Researcher: Which surface of the target does this nanobody cover? The target is a helicase from Endozoicomonas, perhaps only one domain of it, and both chains are numbered sequentially.
Target: MKFRLLLWALGFMMKRASRKSQTFRKTLEGQDLTFQLSSKDGVARHYIVKDEQVYPVSGAITDPTFELSFASASKGFEILTAKNSQEAFMRGVQEQNIVATGDLSKMMWFQTMTSAMKG
Starting nanobody: QVQLQESGGGLVQAGGSLRLSCVASGRAVSERLMVWFRQAPGKERKFVAAIVLEVTLYAESVKGRFTISRDNAKNTVHLQMNSLKPEDTAVYYCFSADEDTDEEYWGKGTQVTVSS

Predicted structure:
């Protein structure tokens, strides 16, 4: 499944960036949380953020700090790979292609973190 | 087991173009994360561009100038570099990882030098 590979690739790159990039690690300062990315067709991966590192884990977890659930793998690809992460996320929520649950105060942090990974 | 071999580096004047190639042996590039990194002297390796399936990602510093692409028939990934600047001077590395084990595979690198 294409979405499963994308979630793995994002996790791998975030983990590597947390080990190799001081700029990326600065976006993780003070964060102690677990977020989950999933699709309605049952694909899920969660990501533990602690001590300025990212630890991706396959599968779903109960009670993540927040979760982004995508309507489909195709919409997940579009939103996660968009040039402007904040704009794409907001449009995805407005168009009901993404459902965000949990501690939504972390959405600004998430957008900052993903923008830093792109460089 | 994956082996990666880069080619296409060289010396070029600012504003010029180069096309890098990375030939993979073993598993197909169509089913893997493929990444270009670069390393300037005395610096850490920096992300340049990635392709996974139909999805491409670019470092902000190269967006609009560099294009990553895939030729599945030749099991090759390309990096088309246009409008080159002296700050693009670096050794460029092809990279992949195994989604089952997270094992990393690096090419030996190809030198790109951009003169003013």
């Amino acid at each position: 499944m294409k979405f499963r590979l994308l979630l793995w690739a994002l996790g791998f790159m975030m983990k590597r960036a947390s080990r190799k990039s001081q700029t990326f690690r600065k976006t993780l300062e003070g964060q102690d949380l677990t977020f989950q990315l999933s699709s309605k067709d049952g694909v899920a991966r969660h990501y533990i953020v602690k001590d300025e590192q990212v630890y991706p884990v396959s599968g779903a977890i109960t009670d993540p700090t927040f979760e982004l659930s995508f309507a489909s793998a195709s919409k997940g690809f579009e939103i996660l790979t968009a040039k402007n992460s904040q704009e794409a996320f907001m449009r995805g929520v407005q168009e009901q292609n993404i459902v965000a649950t949990g501690d939504l105060s972390k959405m600004m942090w998430f957008q900052t973190m993903t923008s830093a990974m792109k460089g | 087991q994956v082996q990666l071999q880069e080619s296409g580096g060289g010396l070029v004047q600012a504003g010029g173009s180069l096309r890098l190639s990375c030939v993979a042996s073993g598993r197909a590039v169509s089913e893997r994360l493929m990444v270009w990194f670069r390393q300037a002297p005395g610096k850490e390796r920096k992300f340049v561009a990635a392709i996974v399936l139909e999805v491409t990602l670019y470092a902000e510093s190269v967006k609009g100038r560099f294009t990553i692409s895939r030729d599945n028939a030749k099991n090759t990934v390309h990096l088309q570099m246009n409008s080159l600047k002296p700050e693009d001077t670096a050794v460029y590395y092809c990279f992949s990882a195994d989604e089952d084990t997270d094992e990393e595979y690096w090419g030996k690198g190809t030198q790109v030098t951009v003169s003013s």

Modeller: Mostly a helical face near the start of the helicase chain. Its L5, W8, A9, F12 and M13 make a greasy patch, basic K2 and R16 lie around it, and F77 and T81 join from further along the chain. On the binder, L33 in CDR1 covers W8, A9 and M13. V52, L53 and V55 in CDR2 cover K2, L5, A9, F77 and T81. CDR3 lies over W8 and F12, and its E104 also forms a salt bridge with R16. The poses and the outcomes discussed here all come from a structure prediction model; none is a laboratory measurement.

Researcher: Start with that salt bridge. What does E104I do in CDR3?

Modeller: E104I is predicted to be deleterious, so the starting design remains the current lead. E104 rests against the helicase's F12 and pairs with its R16. I104 keeps no steady contact with either, and the binder's D102 also loses its contact with F12. The likely reason is charge: isoleucine can't pair with an arginine.

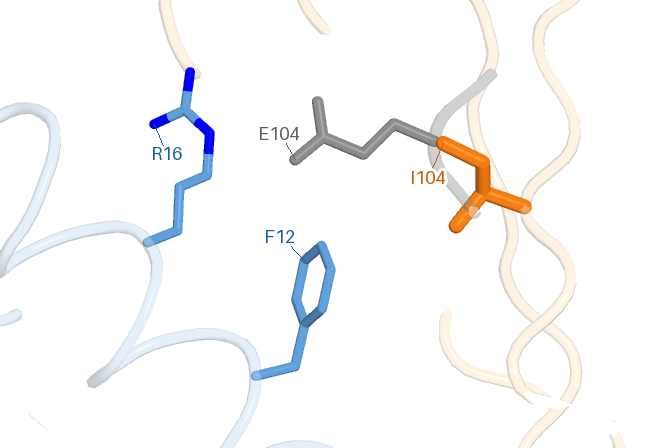
E104I in close-up, with the old side chain in gray, the new one in orange, and the helicase's F12 and R16 in blue. Throughout, dashed lines are the polar contacts of just the one model drawn; the discussion ignores those that don't recur across predictions.

Researcher: E99 is the other CDR3 glutamate, lying against the helicase's L5 and W8. What about E99L?

Modeller: Predicted binding is far weaker, and the lead doesn't change. L99 still touches W8 but loses L5. Elsewhere in the binder, L33 loses M13, V52 loses A9 and D102 loses F12. One possible reason is the lost negative charge, since this part of the helicase is rich in basic residues.

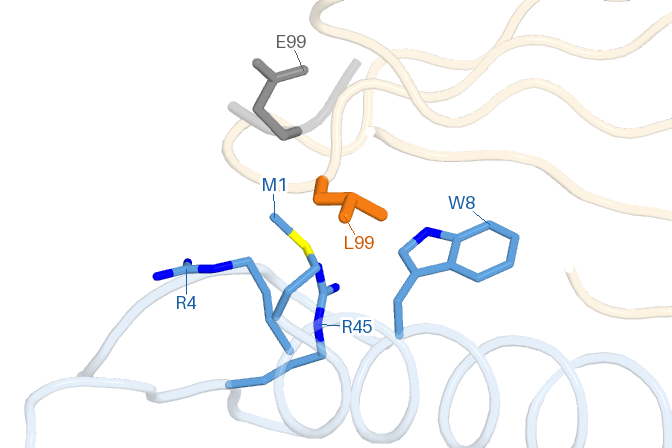
E99L beside the helicase's W8 and R4, with the old binder laid onto the new pose.

Researcher: Now CDR1. L33 sits on the helicase's W8, A9 and M13. How does L33V fare?

Modeller: The modelled interface deteriorates badly, to the point that the model can't place the complex with confidence. The mutation is not kept. Valine is just as greasy but smaller, so it probably fills less of the space between those three residues.

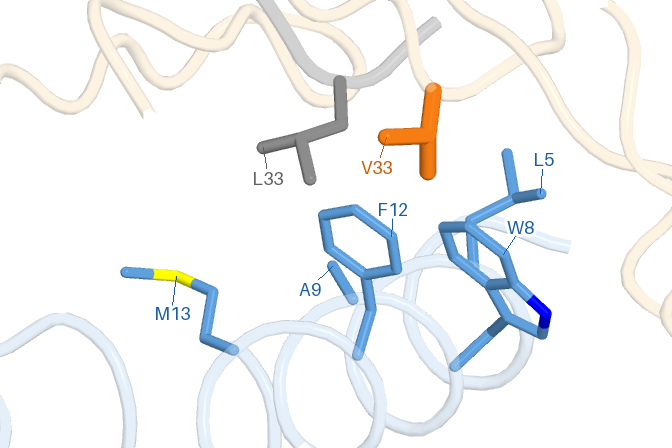
L33V in close-up, facing the helicase's W8, A9 and M13.

Researcher: Back to position 99, with a branched side chain this time: E99I?

Modeller: Strongly deleterious, by prediction, and the lead stands. Much as in E99L, I99 keeps W8 but loses L5, and D102 comes away from F12. Two greasy replacements now do badly here, which fits the idea that the glutamate's charge matters, though the contacts don't prove it.

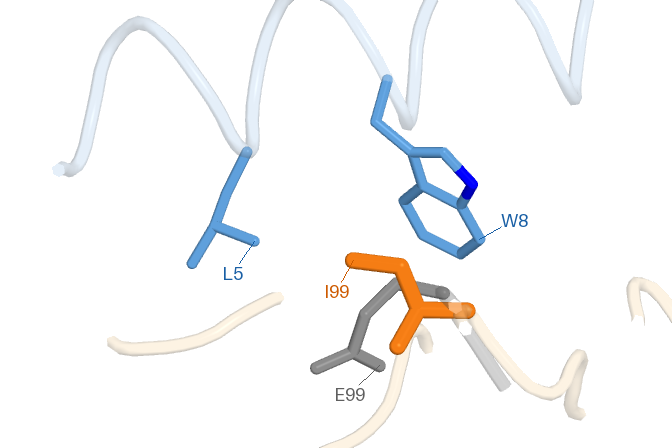
E99I in close-up, with the helicase's L5 and W8.

Researcher: In CDR2, V52 touches the helicase's L5 and A9. What does the much larger side chain of V52F do?

Modeller: Computed binding goes down, so V52 stays. F52 reaches L6 and keeps A9 but gives up L5, while the binder's E99 gains a salt bridge with the helicase's R4. That new pairing doesn't rescue the design. The ring is probably too bulky to sit here without giving up L5.

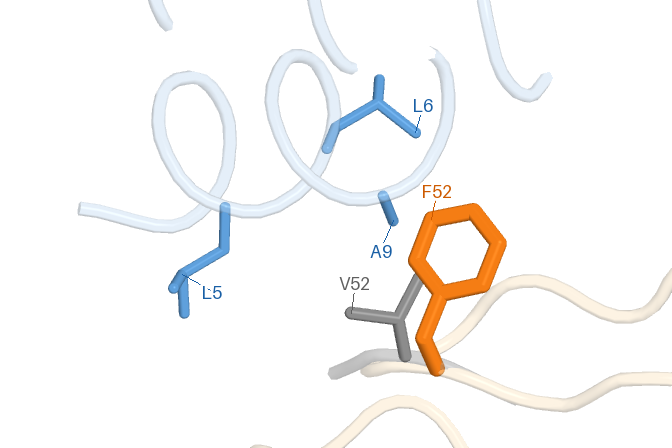
V52F in close-up, with the helicase's L5, L6 and A9.

Researcher: The next round combines three mutations: L33I/L57V/Y58D. L57 has no steady contact, and Y58 only grazes the helicase's K118.

Modeller: The set is predicted to be heavily deleterious, and none of it is carried forward. I33 keeps W8 and A9 but loses M13. V57 and D58 make no steady contact. Nearby, V52 loses A9, L53 loses L5 and A97 loses F12. The blame can't be divided among the three, though losing contact with M13 is consistent with position 33 being sensitive to shape.

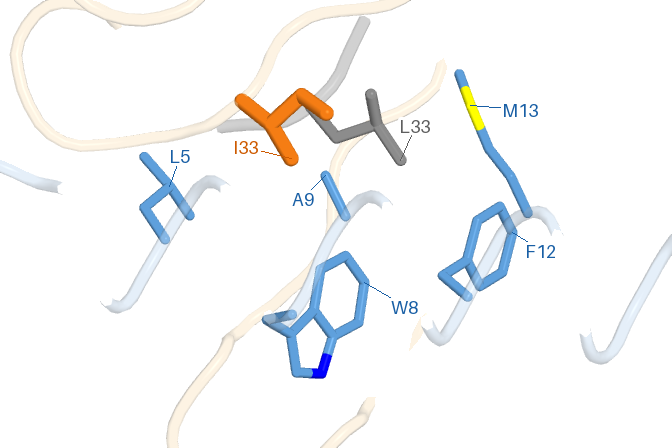
L33I, from the L33I/L57V/Y58D round, near the helicase's W8, A9 and M13.

Researcher: Another triple: A28P/L57F/F95H. F95 is the CDR3 residue on the helicase's F12, while A28 and L57 make no steady contact.

Modeller: The modelled interface deteriorates, and the starting design is still the lead. F57 picks up the helicase's L10 and H95 stays on F12, but L33 loses M13, D102 loses F12 and E104 loses its salt bridge with R16. The lost salt bridge is a plausible cause. Which mutation brings it about is unclear.

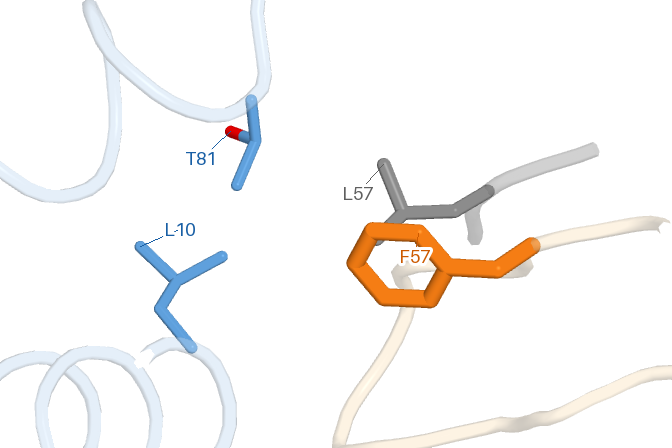
L57F, from the A28P/L57F/F95H round, near the helicase's L10 and T81.

Researcher: What of E31F/V52L/A97P, one mutation in each CDR? E31 grazes the helicase's L5, and A97 sits on W8 and F12.

Modeller: Predicted binding is stronger, and all three mutations enter the current lead. L52 keeps L5 and A9 and adds L6, P97 holds W8 and F12, and the binder's R32 now rests on L5. F31 has no steady contact. There are losses too: L33 leaves M13 and L53 leaves F77. Leucine's extra reach into a greasy patch is a reasonable explanation, but the three arrived together and can't be ranked.

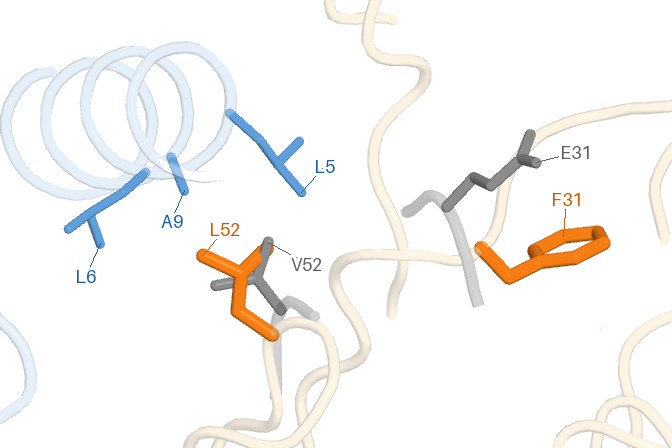
V52L and E31F in close-up, with the helicase's L5, L6 and A9.

Researcher: With that as the lead, what does F95L do against the helicase's F12?

Modeller: It is predicted to be beneficial, and L95 joins the lead. The side chain stays on F12, and the binder's V35 gains M13. E54 loses its salt bridge with the helicase's K2, so that pairing seems dispensable. Perhaps the smaller leucine lets the neighbouring residues settle more closely.

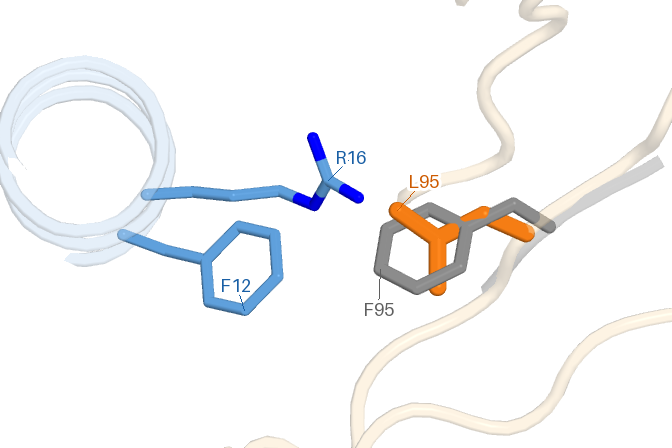
F95L in close-up, with the helicase's F12 and R16.

Researcher: Next, R32T/L53G/E99V. In the lead, R32 rests on the helicase's L5, L53 on K2 and L5, and E99 on W8.

Modeller: Computed binding drops sharply, with no pose the model trusts, and the lead is unchanged. All three mutations shorten a side chain that touches the target, and L53G removes one entirely, so lost contact area is the likely cause. Their shares can't be separated.

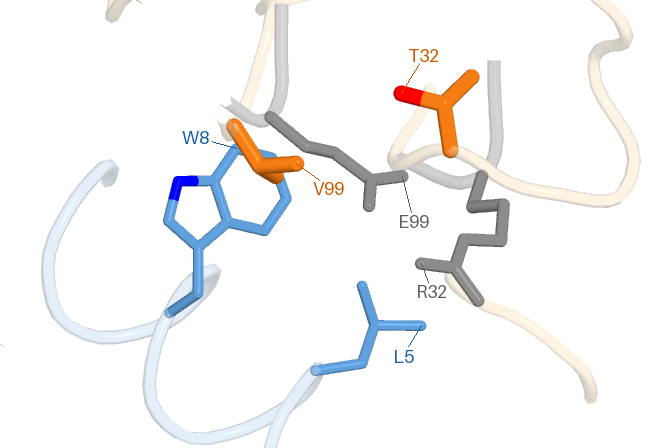
E99V and R32T near the helicase's W8 and L5, laid onto the earlier design's pose.

Researcher: P97 came in as part of a set. What happens with P97I alone?

Modeller: The mutation is predicted to be strongly deleterious, and the proline stays. I97 still touches both W8 and F12, but V35 loses M13 and D102 loses F12. Direct contacts at position 97 therefore don't explain the drop. Proline's rigidity may help hold the loop in shape.

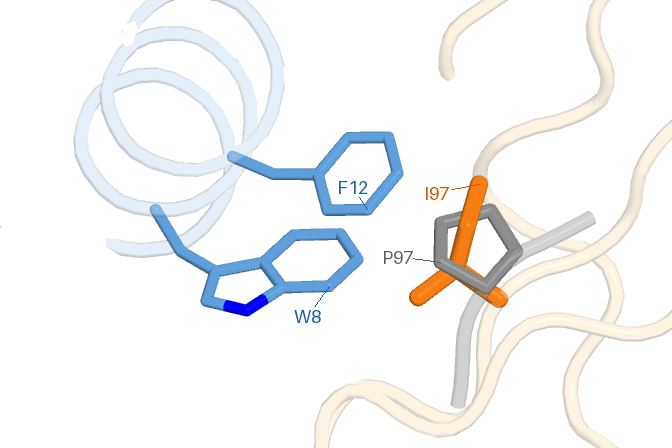
P97I in close-up, with the helicase's W8 and F12.

Researcher: And L52I, which only rearranges the same atoms?

Modeller: Even so, predicted binding is much weaker, and L52 is retained. I52 holds the helicase's L5 and A9 but loses L6, and V35 again loses M13. Isoleucine is as greasy as leucine, so shape is the probable difference: its branch lies closer to the backbone.

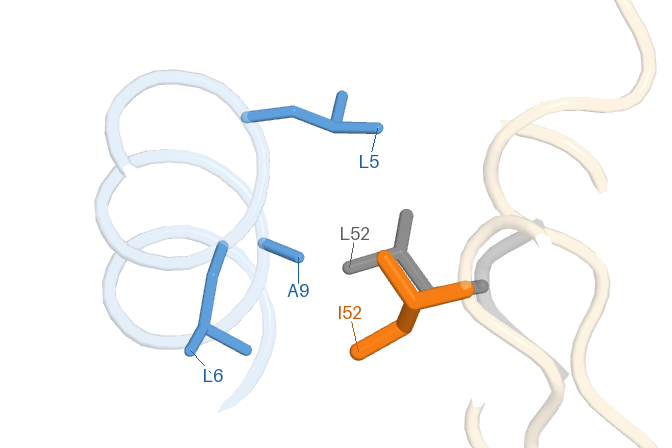
L52I in close-up, with the helicase's L5, L6 and A9.

Researcher: V55, also in CDR2, sits on the helicase's F77 and T81. Is V55M any different?

Modeller: The modelled interface deteriorates, so the valine is kept. M55 stays on F77 but loses T81. Methionine is longer and more flexible, and probably settles less well in a spot that suits a compact side chain.

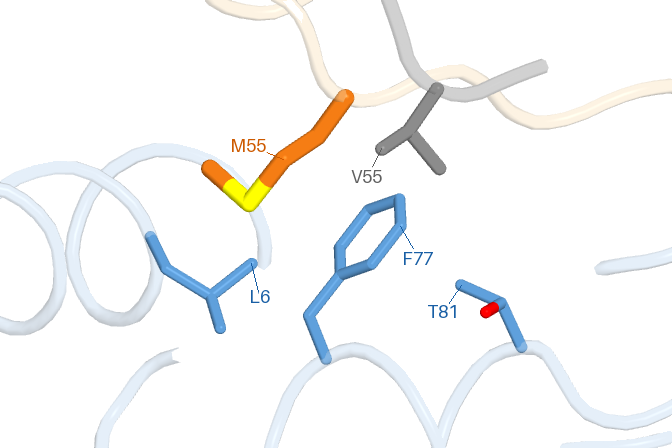
V55M in close-up, with the helicase's F77 and T81.

Researcher: What about the set L52I/T56E/P97Y? T56 has no steady contact in the lead.

Modeller: It is computed to be far worse, and the lead holds. The binder also takes up a different pose: I52 keeps only A9, E56 finds no partner, and Y97 sits on the helicase's R4 and W8, away from F12. L52I is costly by itself, so it may account for part of this. The contributions of T56E and P97Y stay unknown.

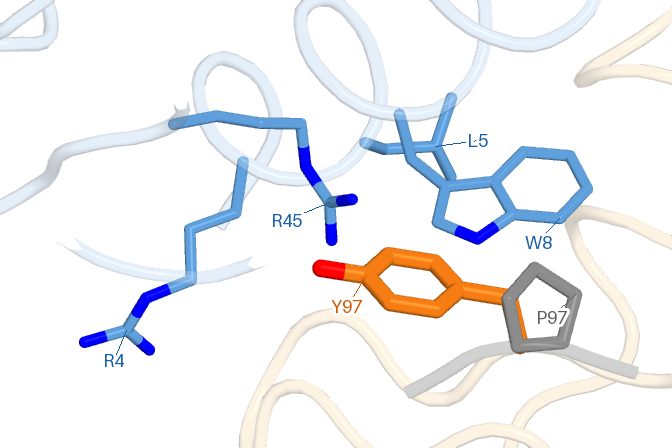
P97Y, from the L52I/T56E/P97Y round, near the helicase's R4 and W8, with the old binder laid onto the new pose.

Researcher: Could position 52 take a charge, as in L52R?

Modeller: By prediction, no: the mutation is severely deleterious, and no confident complex forms. The lead keeps L52. Arginine would put a positive charge against L5, L6 and A9, which offer it nothing to pair with, in a region that already has several basic residues.

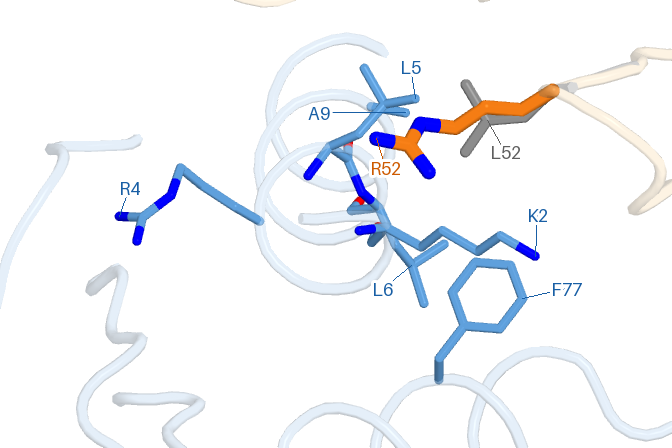
L52R near the helicase's L5, L6 and A9, laid onto the earlier design's pose.

Researcher: In the lead, D102 in CDR3 hydrogen-bonds to the helicase's W8, touches F12 and forms a salt bridge with K15. What does D102Y change?

Modeller: Computed binding goes down, and D102 stays, although the contacts look richer. Y102 touches W8, F12, K15 and P56, and hydrogen-bonds to the backbone of W8 and F12. It gives up the salt bridge with K15, and V35 loses M13. The lost charge may outweigh the added contact.

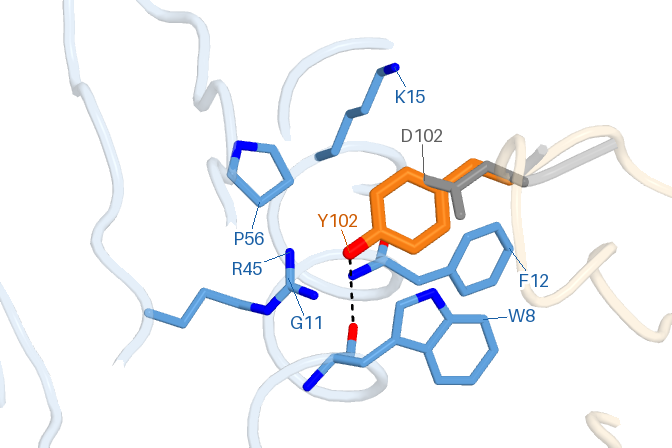
D102Y in close-up, with the helicase's W8, F12, K15 and P56.

Researcher: Position 52 once more, with a small polar side chain: L52N?

Modeller: The modelled interface collapses, with no reliable pose, and the lead is untouched. Asparagine is polar and uncharged, so it is a poor match for the greasy surface of L5, L6 and A9.

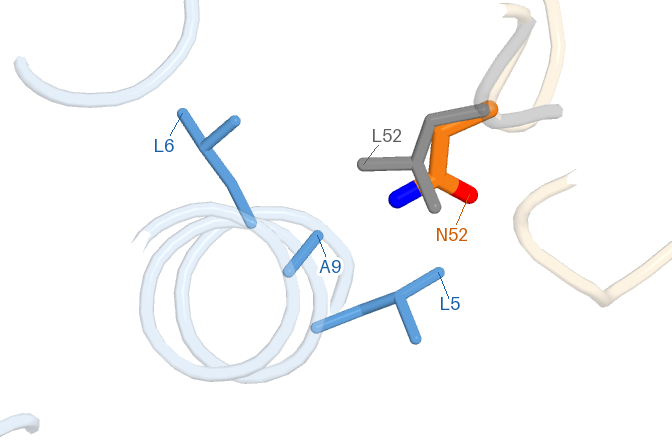
L52N near the helicase's L5, L6 and A9, laid onto the earlier design's pose.

Researcher: And Y58E, at the CDR2 residue that only grazes the helicase's K118?

Modeller: The modelled interface improves, and E58 joins the current lead. It now lies near the helicase's K83, though the contact is slight. Its neighbour T56 gains hydrogen bonds to K83, one of them through its backbone. A negative charge close to a lysine is a plausible help.

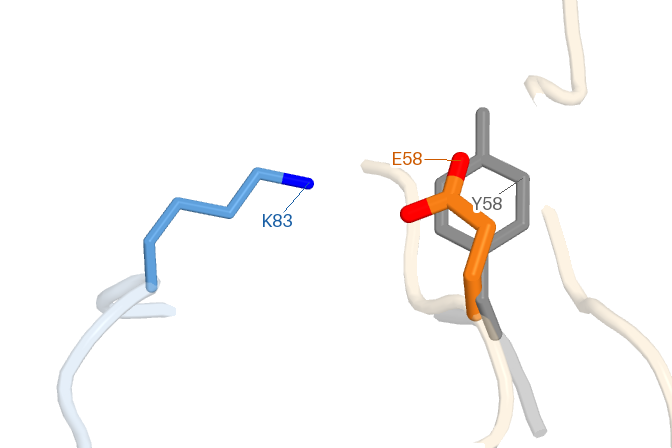
Y58E in close-up, with the helicase's K83.

Researcher: E104 again, this time with a polar replacement: E104N?

Modeller: Predicted binding is far weaker, and the model has no confidence in the pose. E104 is kept. Asparagine is polar but has no charge to pair with the helicase's R16, and it is also shorter.

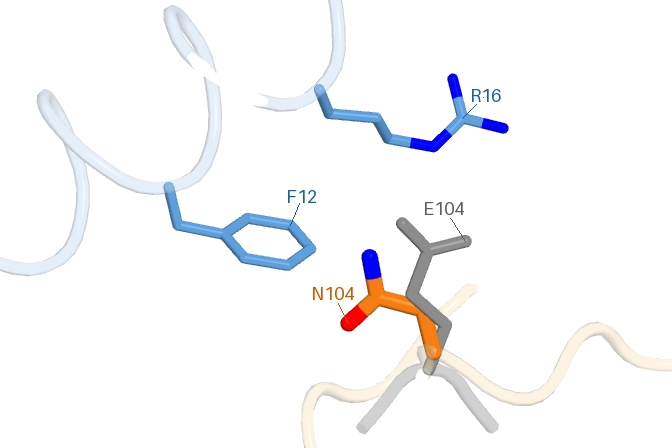
E104N near the helicase's F12 and R16, laid onto the earlier design's pose.

Researcher: Which design is best overall, then?

Modeller: The lead that contains E31F, V52L, F95L, A97P and Y58E. It is predicted to bind far better than the starting design, though real binding is untested.
Best design: QVQLQESGGGLVQAGGSLRLSCVASGRAVSFRLMVWFRQAPGKERKFVAAILLEVTLEAESVKGRFTISRDNAKNTVHLQMNSLKPEDTAVYYCLSPDEDTDEEYWGKGTQVTVSS

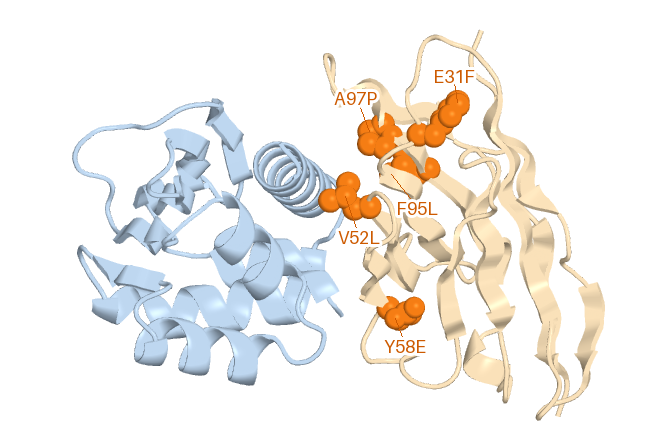
The whole complex, with the helicase in pale blue, the binder in pale orange, and the side chains that differ from the start as orange spheres.

Researcher: So what does this target want from a binder?

Modeller: The predictions favor a greasy, closely shaped centre with acidic residues around it. Over the helicase's L5, L6, W8 and A9, leucine is preferred at binder positions 33 and 52. At 52, phenylalanine, isoleucine, arginine and asparagine all score worse; at 33, valine fails alone and isoleucine fails within a set. Position 55 favors compact valine over methionine, and 95 favors leucine over phenylalanine on F12. Proline suits 97, although it arrived with two other mutations; isoleucine there is clearly worse.

Acidic side chains matter at 99, 102 and 104. E104 has the clearest role, pairing with the helicase's R16, while the reason for E99 is less certain. Glutamate at 58 helps near K83, but aspartate there was tried only within a failing set. The E54 salt bridge with K2 appears dispensable. What to avoid is polar or charged groups at 52, greasy replacements for the CDR3 acids, and the assumption that more contacts mean stronger predicted binding.